Engineer: The target is a DUF6508 domain-containing protein from Pseudomonas akapageensis, possibly just one domain: MEKLPPLSDQALGYVLQFAPSAALLKQLGEDSPQWEEAMMVFQRVLYATRFMAPFDWMKAFSGSKRAEMEDASLLDTADIEQVRRLLIAHVRADRFCPGHLSSIIRDGYLDRALDRLRVLSVAP

The starting antibody Fv is: VH: EVQLVESGGGLVQPGGSLRLSCAASGFTSKYSTTHWVRQAPGKGLEWVASINVRAGVASYADSVKGRFTISADTSKNTAYLQMNSLRAEDTAVYYCARSYWADLEYWGQGTLVTVSS VL: DIQMTQSPSSLSASVGDRVTITCRASQSIFLVVAWYQQKPGKAPKLLIYSNDILQSGVPSRFSGSRSGTDFTLTISSLQPEDFATYYCQQYDYAIITFGQGTKVEIK

Predicted complex (target, then binder):
């Protein structure tokens, strides 16, 4: 699988700062203008920092590999590149499945992915 | 084994209403969307509506907006298509289908809806 | 609004022939196309998804490809069981659009 372009510490810092949590979703509600704005800001940050990078995500997670997008426990041992690929795939999948990104945030998937990124960003 | 079974088709007069059901079994993926696709006699496939049950988000073709409502009952693994203000051009076999993302991988057998006087 | 123009509307071919069916999208950005086979009185069956990925259980004589806004289904050596109608389908912004279909008849 082709390597993603490198991501700076500053870029990762912005992603972590602006990523919405399941708690924020519960507080604001999915139908609120404030949640819509939080989602829009997060997606803009992902593109502006170049966290979003090209790779064939549908092929990467096709067939038997579909389950890798569903199993949040795989985040706990993933390296930074794999967490990044999974997040890119979920953000892009939202285009085909309106409400998808909000639903995985509600389930705690994004929180778990960000926790993994925090561990990886401070590890010696 | 994944199965989708449609029911509720029949003969109805123009302006009438009908509710279709799509009972699902054997699914293991939590990321799937349920669709209704119709096919008028001798014609091609036409997408009608979709619902992402996990997100609670529905989408509709322009031809049915305001007249049709897609919904789901997760406790019964069943999706519904409520069809109101039916017209002769709504006459078709109605299929339910399930997709992971954009690929309608699973299809039911279809149920016939006939709208005529 | 993306339109899918499928061609030809019908064709006749002999067993063993190479058959090519094309869908053209009216616009292009994030196009993902699937192909379906439908036999009379039956539900459609998924053949190819994500432009070129073969569905499990589909014979390898079926293949898909993309060039710009043109999407192609190829049957490399037509078999008698391939008599059917074929549809392309795209998915963009929660909207599903099917091509009008191509009827393949075996001589």

Where do they meet?

Analyst: On a mostly helical surface that includes the target's Cys97 to Gly99 loop. The heavy chain (HC) covers a hydrophobic patch around Trp57, Met69 and Ala93 and reaches the charged Arg66, Glu70 and Asp107. The light chain (LC) faces Met58, Lys59, Arg95 and Phe96. Numbering is sequential along each chain. All structures and effects here come from computation, not experiment.

Engineer: Each mutant is compared with the best design so far, the reference. What does HC R54Y/LC D52F do?

Analyst: Predicted affinity decreases sharply, and the complex cannot be modelled reliably. Tyrosine cannot keep HC Arg54's salt bridge to target Asp107, while LC Asp52 only grazes target Lys59. The lost charge pair is a plausible cause, though the changes are not separated.

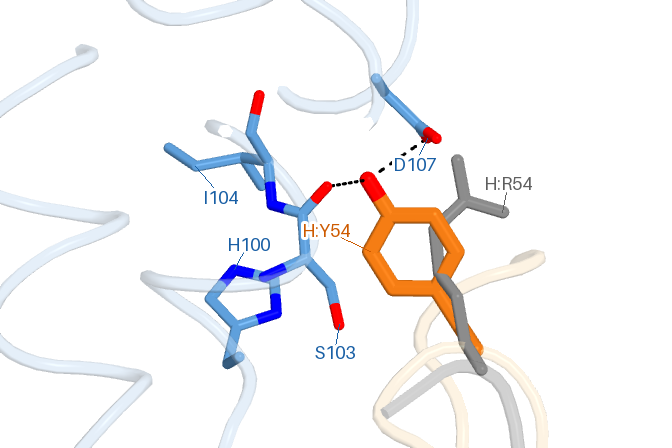
HC R54Y near target Ser103 and Asp107, with the old side chain gray, the new one orange and target residues blue. In every panel, a dashed line is a polar contact in that particular model; the description keeps to bonds found in a majority of the models.

Engineer: And HC W101R with LC F30L/S50N/I53T?

Analyst: This brings a large decrease in predicted affinity, with no trustworthy structure. HC Trp101, in CDR-H3, lies against target Trp57, Met69, Ala93, Cys97 and His100, where a charge would probably be costly to bury. The LC changes also alter contacts with target Arg95, Met58 and Lys59, so the blame may be shared.

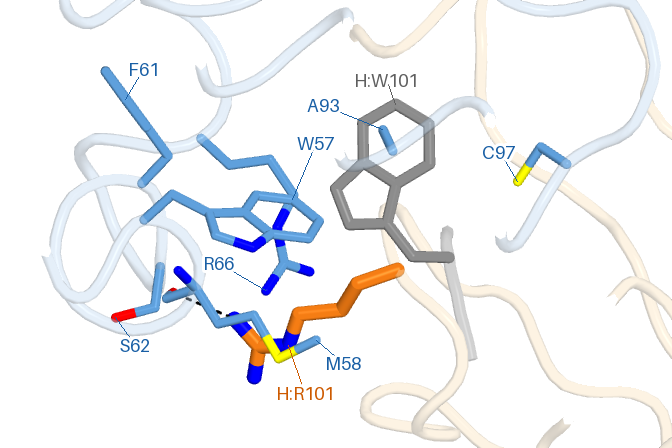
HC W101R with target Trp57, Ala93 and Cys97.

Engineer: What about HC W101F alone?

Analyst: Predicted affinity is essentially unchanged, so the reference stays. Phenylalanine gives up target Cys97 but still meets Trp57, Met69, Ala93 and His100. A smaller aromatic ring appears sufficient for this patch.

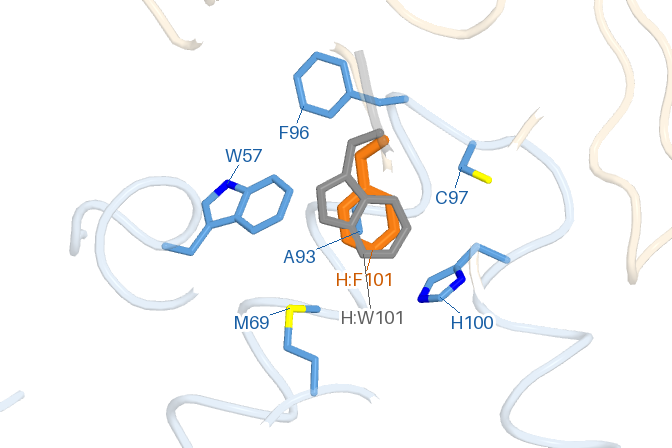
HC W101F with target Trp57, Met69, Ala93 and His100.

Engineer: How does HC Y31S fare?

Analyst: Predicted affinity decreases steeply, and the binder's placement becomes uncertain. HC Tyr31, in CDR-H1, rests against target Glu70, His90, His100 and Ile104. Serine is probably too small to fill that space, and this change alone is enough to undo the modelled interface.

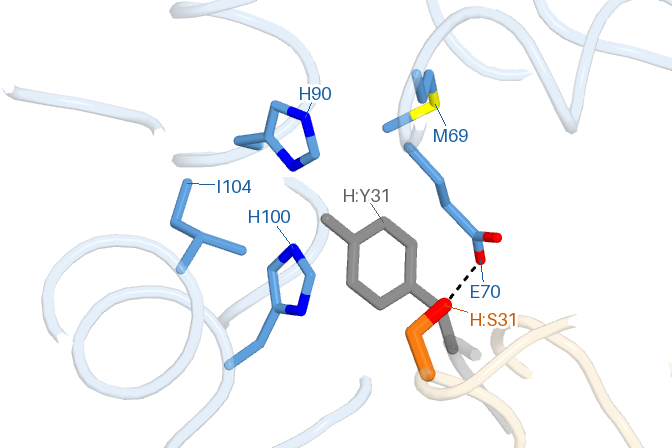
HC Y31S with target Glu70, His90, His100 and Ile104.

Engineer: Take HC S29R/Y31P with LC Y49F/D52N.

Analyst: There is a large decrease in predicted affinity and no dependable model. The mutant replaces HC Ser29, which hydrogen-bonds to target Glu70, and removes the HC Tyr31 ring. The two LC residues make only glancing contacts. Losing the ring could suffice, judging by serine, although proline may also distort the loop.

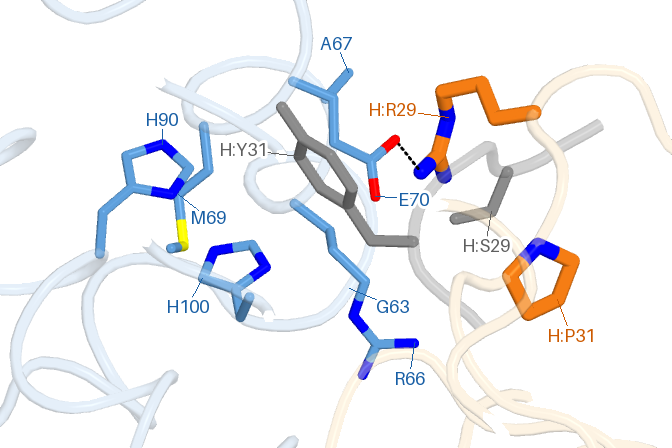
HC Y31P and S29R with target Arg66, Glu70 and His90.

Engineer: What happens with HC S29P/Y31H/A55P and LC D52Y?

Analyst: Predicted affinity decreases greatly, with no clear binding arrangement. Histidine keeps a ring at HC 31, though a smaller, more polar one. Prolines also replace residues touching target Glu70 and Gly99 and may strain their loops, so histidine cannot be judged by itself.

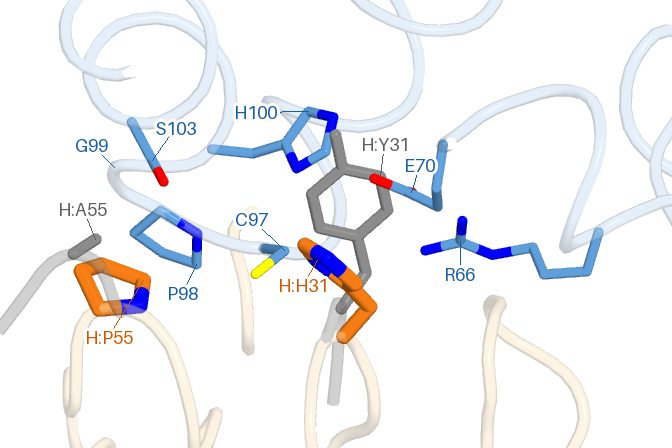
HC Y31H and A55P with target Glu70, Gly99 and His100.

Engineer: And HC K30A/N52M with LC Y49V/Y91W?

Analyst: A steep decrease in predicted affinity follows, and no reliable complex emerges. HC Lys30, HC Asn52 and LC Tyr91 hydrogen-bond to the target backbone at Glu70, Pro98 and Phe96, respectively. Lost polar contacts or crowding by tryptophan could be responsible, but neither is isolated.

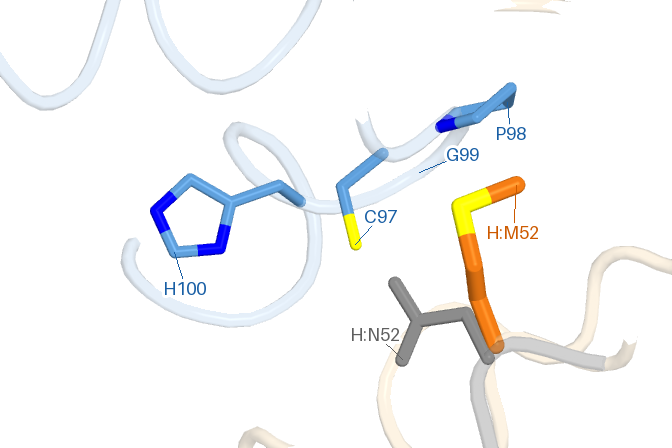
HC N52M, laid onto the earlier design's pose, with target Cys97, Pro98 and Gly99.

Engineer: What comes of HC S29Y/T33Q/W101F with LC A94G?

Analyst: Predicted affinity increases, and this becomes the reference with all four changes. HC Thr33 only brushes target Cys97, whereas the longer glutamine sits against it and hydrogen-bonds to the Phe96 backbone. HC Tyr29 trades serine's hydrogen bond for packing against target Arg66 and Glu70, and HC Tyr31 gains a hydrogen bond to Asp107. LC Gly94 loosens the contact with target Pro98. Since W101F alone is neutral, the gain probably involves the other changes, but none can claim it individually.

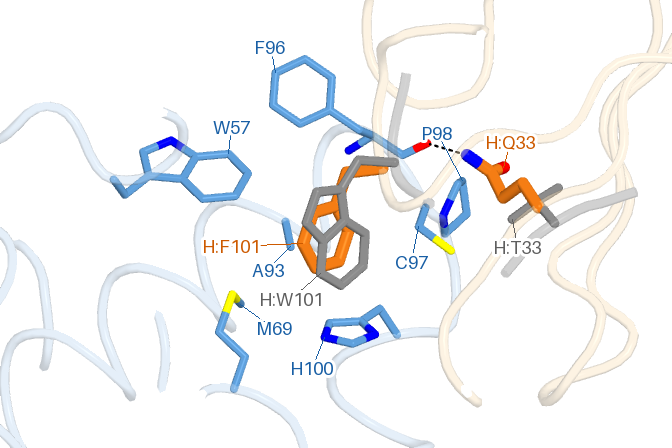
HC W101F and T33Q with target Trp57, Met69, Phe96 and Cys97.

Engineer: From there, what about HC Q33N/R54T/E105L with LC F30M?

Analyst: Predicted affinity decreases heavily. The shorter asparagine no longer reaches the target's Phe96 backbone. HC Thr54 finds target Ser103 and Arg106 but loses the Asp107 salt bridge, and HC Leu105 loses glutamate's bridge to Arg66. LC Met30 still touches target Arg95 and Phe96, so the polar losses look the likelier cause.

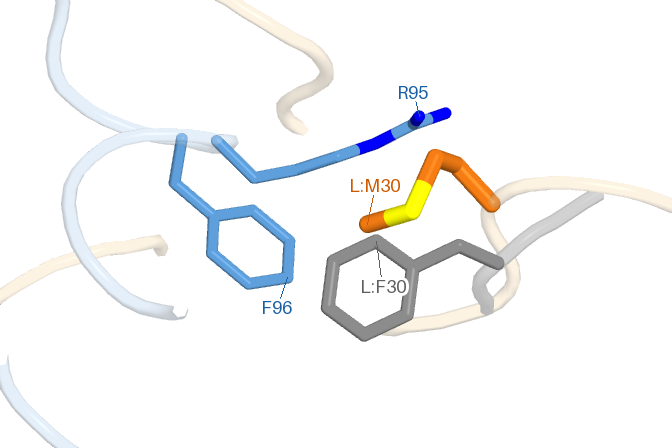
LC F30M with target Arg95 and Phe96, the old binder laid onto the new pose.

Engineer: Does HC A55S/LC Y93G make a difference?

Analyst: Predicted affinity holds about level, and neither change is kept. HC Ser55 touches target Gly99 just as alanine does. LC Gly93 gives up tyrosine's packing against target Asp94, Arg95 and Pro98, along with a backbone hydrogen bond to Arg95. The contacts do not explain why that costs so little.

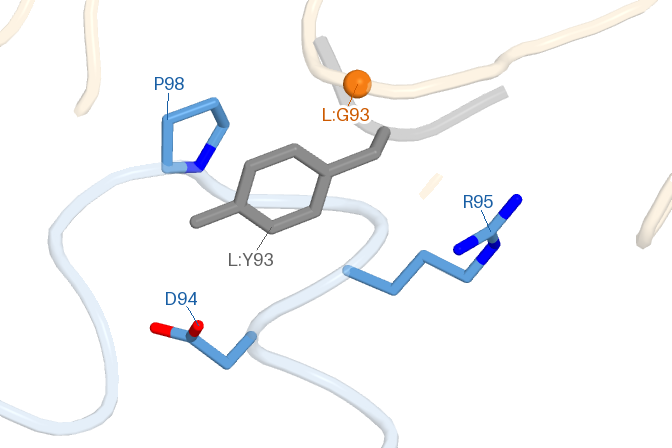
LC Y93G with target Asp94, Arg95 and Pro98.

Engineer: How about HC N52G/R54Y/E105P with LC G94R?

Analyst: The mutant shows a large decrease in predicted affinity. HC Gly52 loses asparagine's hydrogen bond to the target's Pro98 backbone. HC Tyr54 offers target Asp107 a hydrogen bond in place of a salt bridge, and HC Pro105 abandons Arg66. LC Arg94 does form a new salt bridge with target Asp94, but that apparently cannot offset the losses.

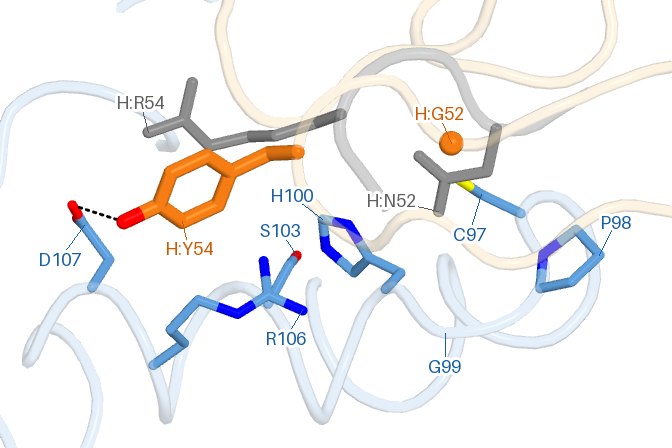
HC R54Y and N52G with target Cys97, Pro98, Ser103 and Asp107.

Engineer: And LC Y93G by itself?

Analyst: No real shift appears in predicted affinity, so tyrosine stays. Its packing against target Asp94, Arg95 and Pro98 disappears, while the backbone hydrogen bond to Arg95 survives in this model. The side chain seems dispensable, a reminder that touching the target need not mean contributing much.

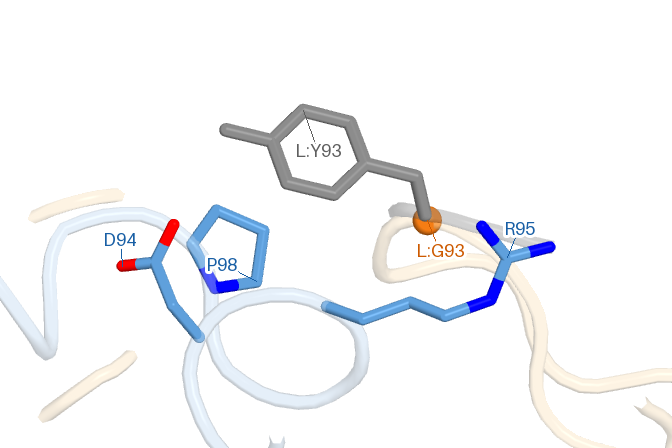
LC Y93G with target Arg95 and its neighbours Asp94 and Pro98.

Engineer: What does HC Y31R give?

Analyst: Predicted affinity decreases. Arginine gains a salt bridge to target Asp107 and a hydrogen bond to Ser103, and still touches Glu70 and Ile104. However, the His100 contact goes, as does HC Tyr100's hydrogen bond to the target's Arg66 backbone. Together with serine, this suggests that tyrosine's broad ring fits here in a way that an added charge pair cannot replace.

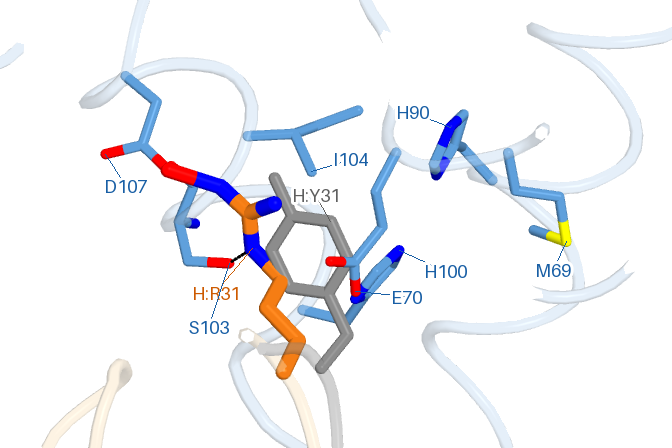
HC Y31R with target Glu70, His100, Ser103 and Asp107.

Engineer: And HC S32P/LC S50D?

Analyst: Predicted affinity decreases sharply, which the contacts hardly explain. HC 32 has no lasting target contact either way, and LC 50 still touches target Met58, though HC Ala102 loses target Phe96. Proline may reshape CDR-H1, or aspartate may sit poorly beside the nonpolar methionine.

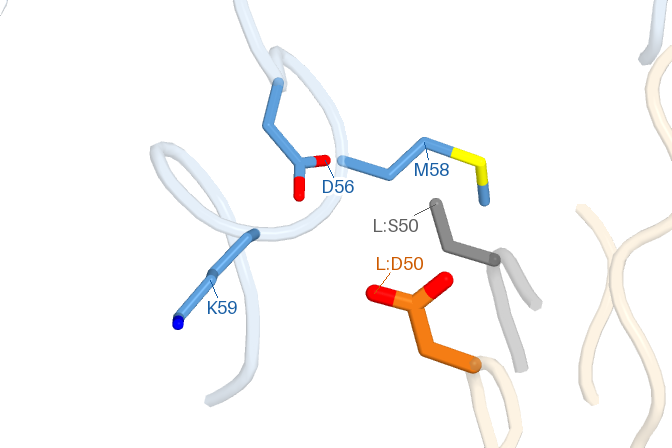
LC S50D with target Asp56, Met58 and Lys59.

Engineer: What about HC A55S/LC Y91I?

Analyst: Predicted affinity increases, and both changes enter the reference. HC Ser55 keeps the contact with target Gly99. LC Ile91 stays against target Phe96 but lacks tyrosine's hydrogen bond to its backbone. A55S shows no benefit in its earlier pairing, which points toward isoleucine without isolating it. A compact hydrophobic side chain may suit Phe96 better, but no new contact accounts for the gain.

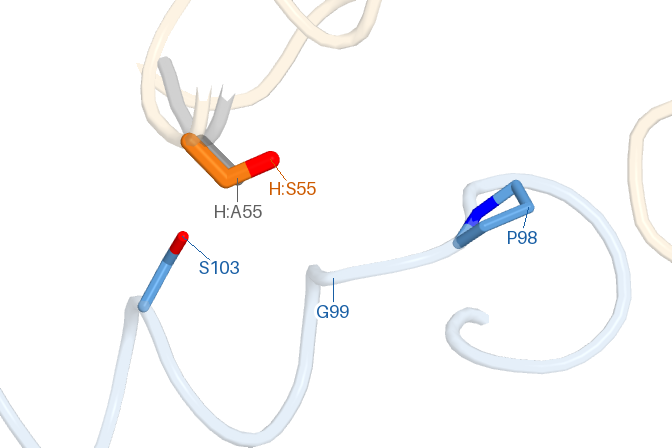
HC A55S with target Pro98, Gly99 and Ser103.

Engineer: What is the effect of HC Y29E?

Analyst: It brings an increase in predicted affinity and becomes the reference. Tyrosine lies against target Arg66 and Glu70, whereas glutamate keeps the Arg66 contact and adds a salt bridge to it. Nearby bonds rearrange: HC Lys30 regains its hydrogen bond to the target's Glu70 backbone, and HC Tyr31 bonds to the Met69 backbone instead of Asp107. The complementary charge is the likely benefit.

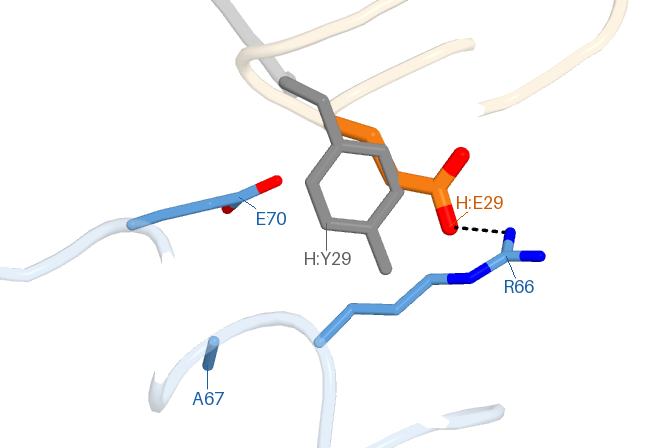
HC Y29E with target Arg66, Ala67 and Glu70.

Engineer: Which design is best overall?

Analyst: That one, carrying HC S29E/T33Q/A55S/W101F and LC Y91I/A94G. Its interface is confidently modelled, and its predicted affinity is far above that of the start: VH: EVQLVESGGGLVQPGGSLRLSCAASGFTEKYSQTHWVRQAPGKGLEWVASINVRSGVASYADSVKGRFTISADTSKNTAYLQMNSLRAEDTAVYYCARSYFADLEYWGQGTLVTVSS VL: DIQMTQSPSSLSASVGDRVTITCRASQSIFLVVAWYQQKPGKAPKLLIYSNDILQSGVPSRFSGSRSGTDFTLTISSLQPEDFATYYCQQIDYGIITFGQGTKVEIK

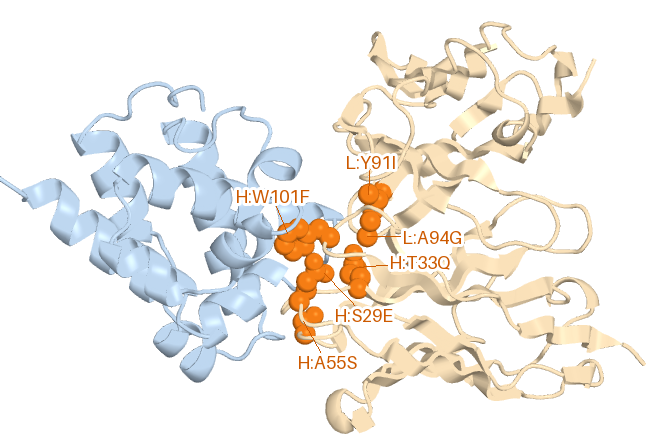
The whole final complex, with the target pale blue, the binder pale orange and side chains that differ from the start as orange spheres.

Engineer: So what does this target want from a binder?

Analyst: The predictions favor aromatic packing surrounded by matched charges. HC 31 prefers tyrosine against target Glu70, His90, His100 and Ile104, and HC 101 accepts phenylalanine or tryptophan on the Trp57, Met69 and Ala93 patch. Glutamate at HC 29 suits target Arg66. The best design also pairs HC Glu105 with target Arg66, HC Arg54 with Asp107 and LC Asp92 with Arg95. HC Gln33 and Asn52 bond to the target backbone at Phe96 and Pro98, and LC Ile91 gives Phe96 a hydrophobic partner, although these roles are not tested singly. The side chain at LC 93 matters little.

The predictions argue most clearly against a small or positively charged replacement for HC Tyr31. With less certainty, because the changes come in groups, they disfavor removing the HC salt bridges, putting a charge at HC 101 or LC 50, and introducing prolines into the HC loops.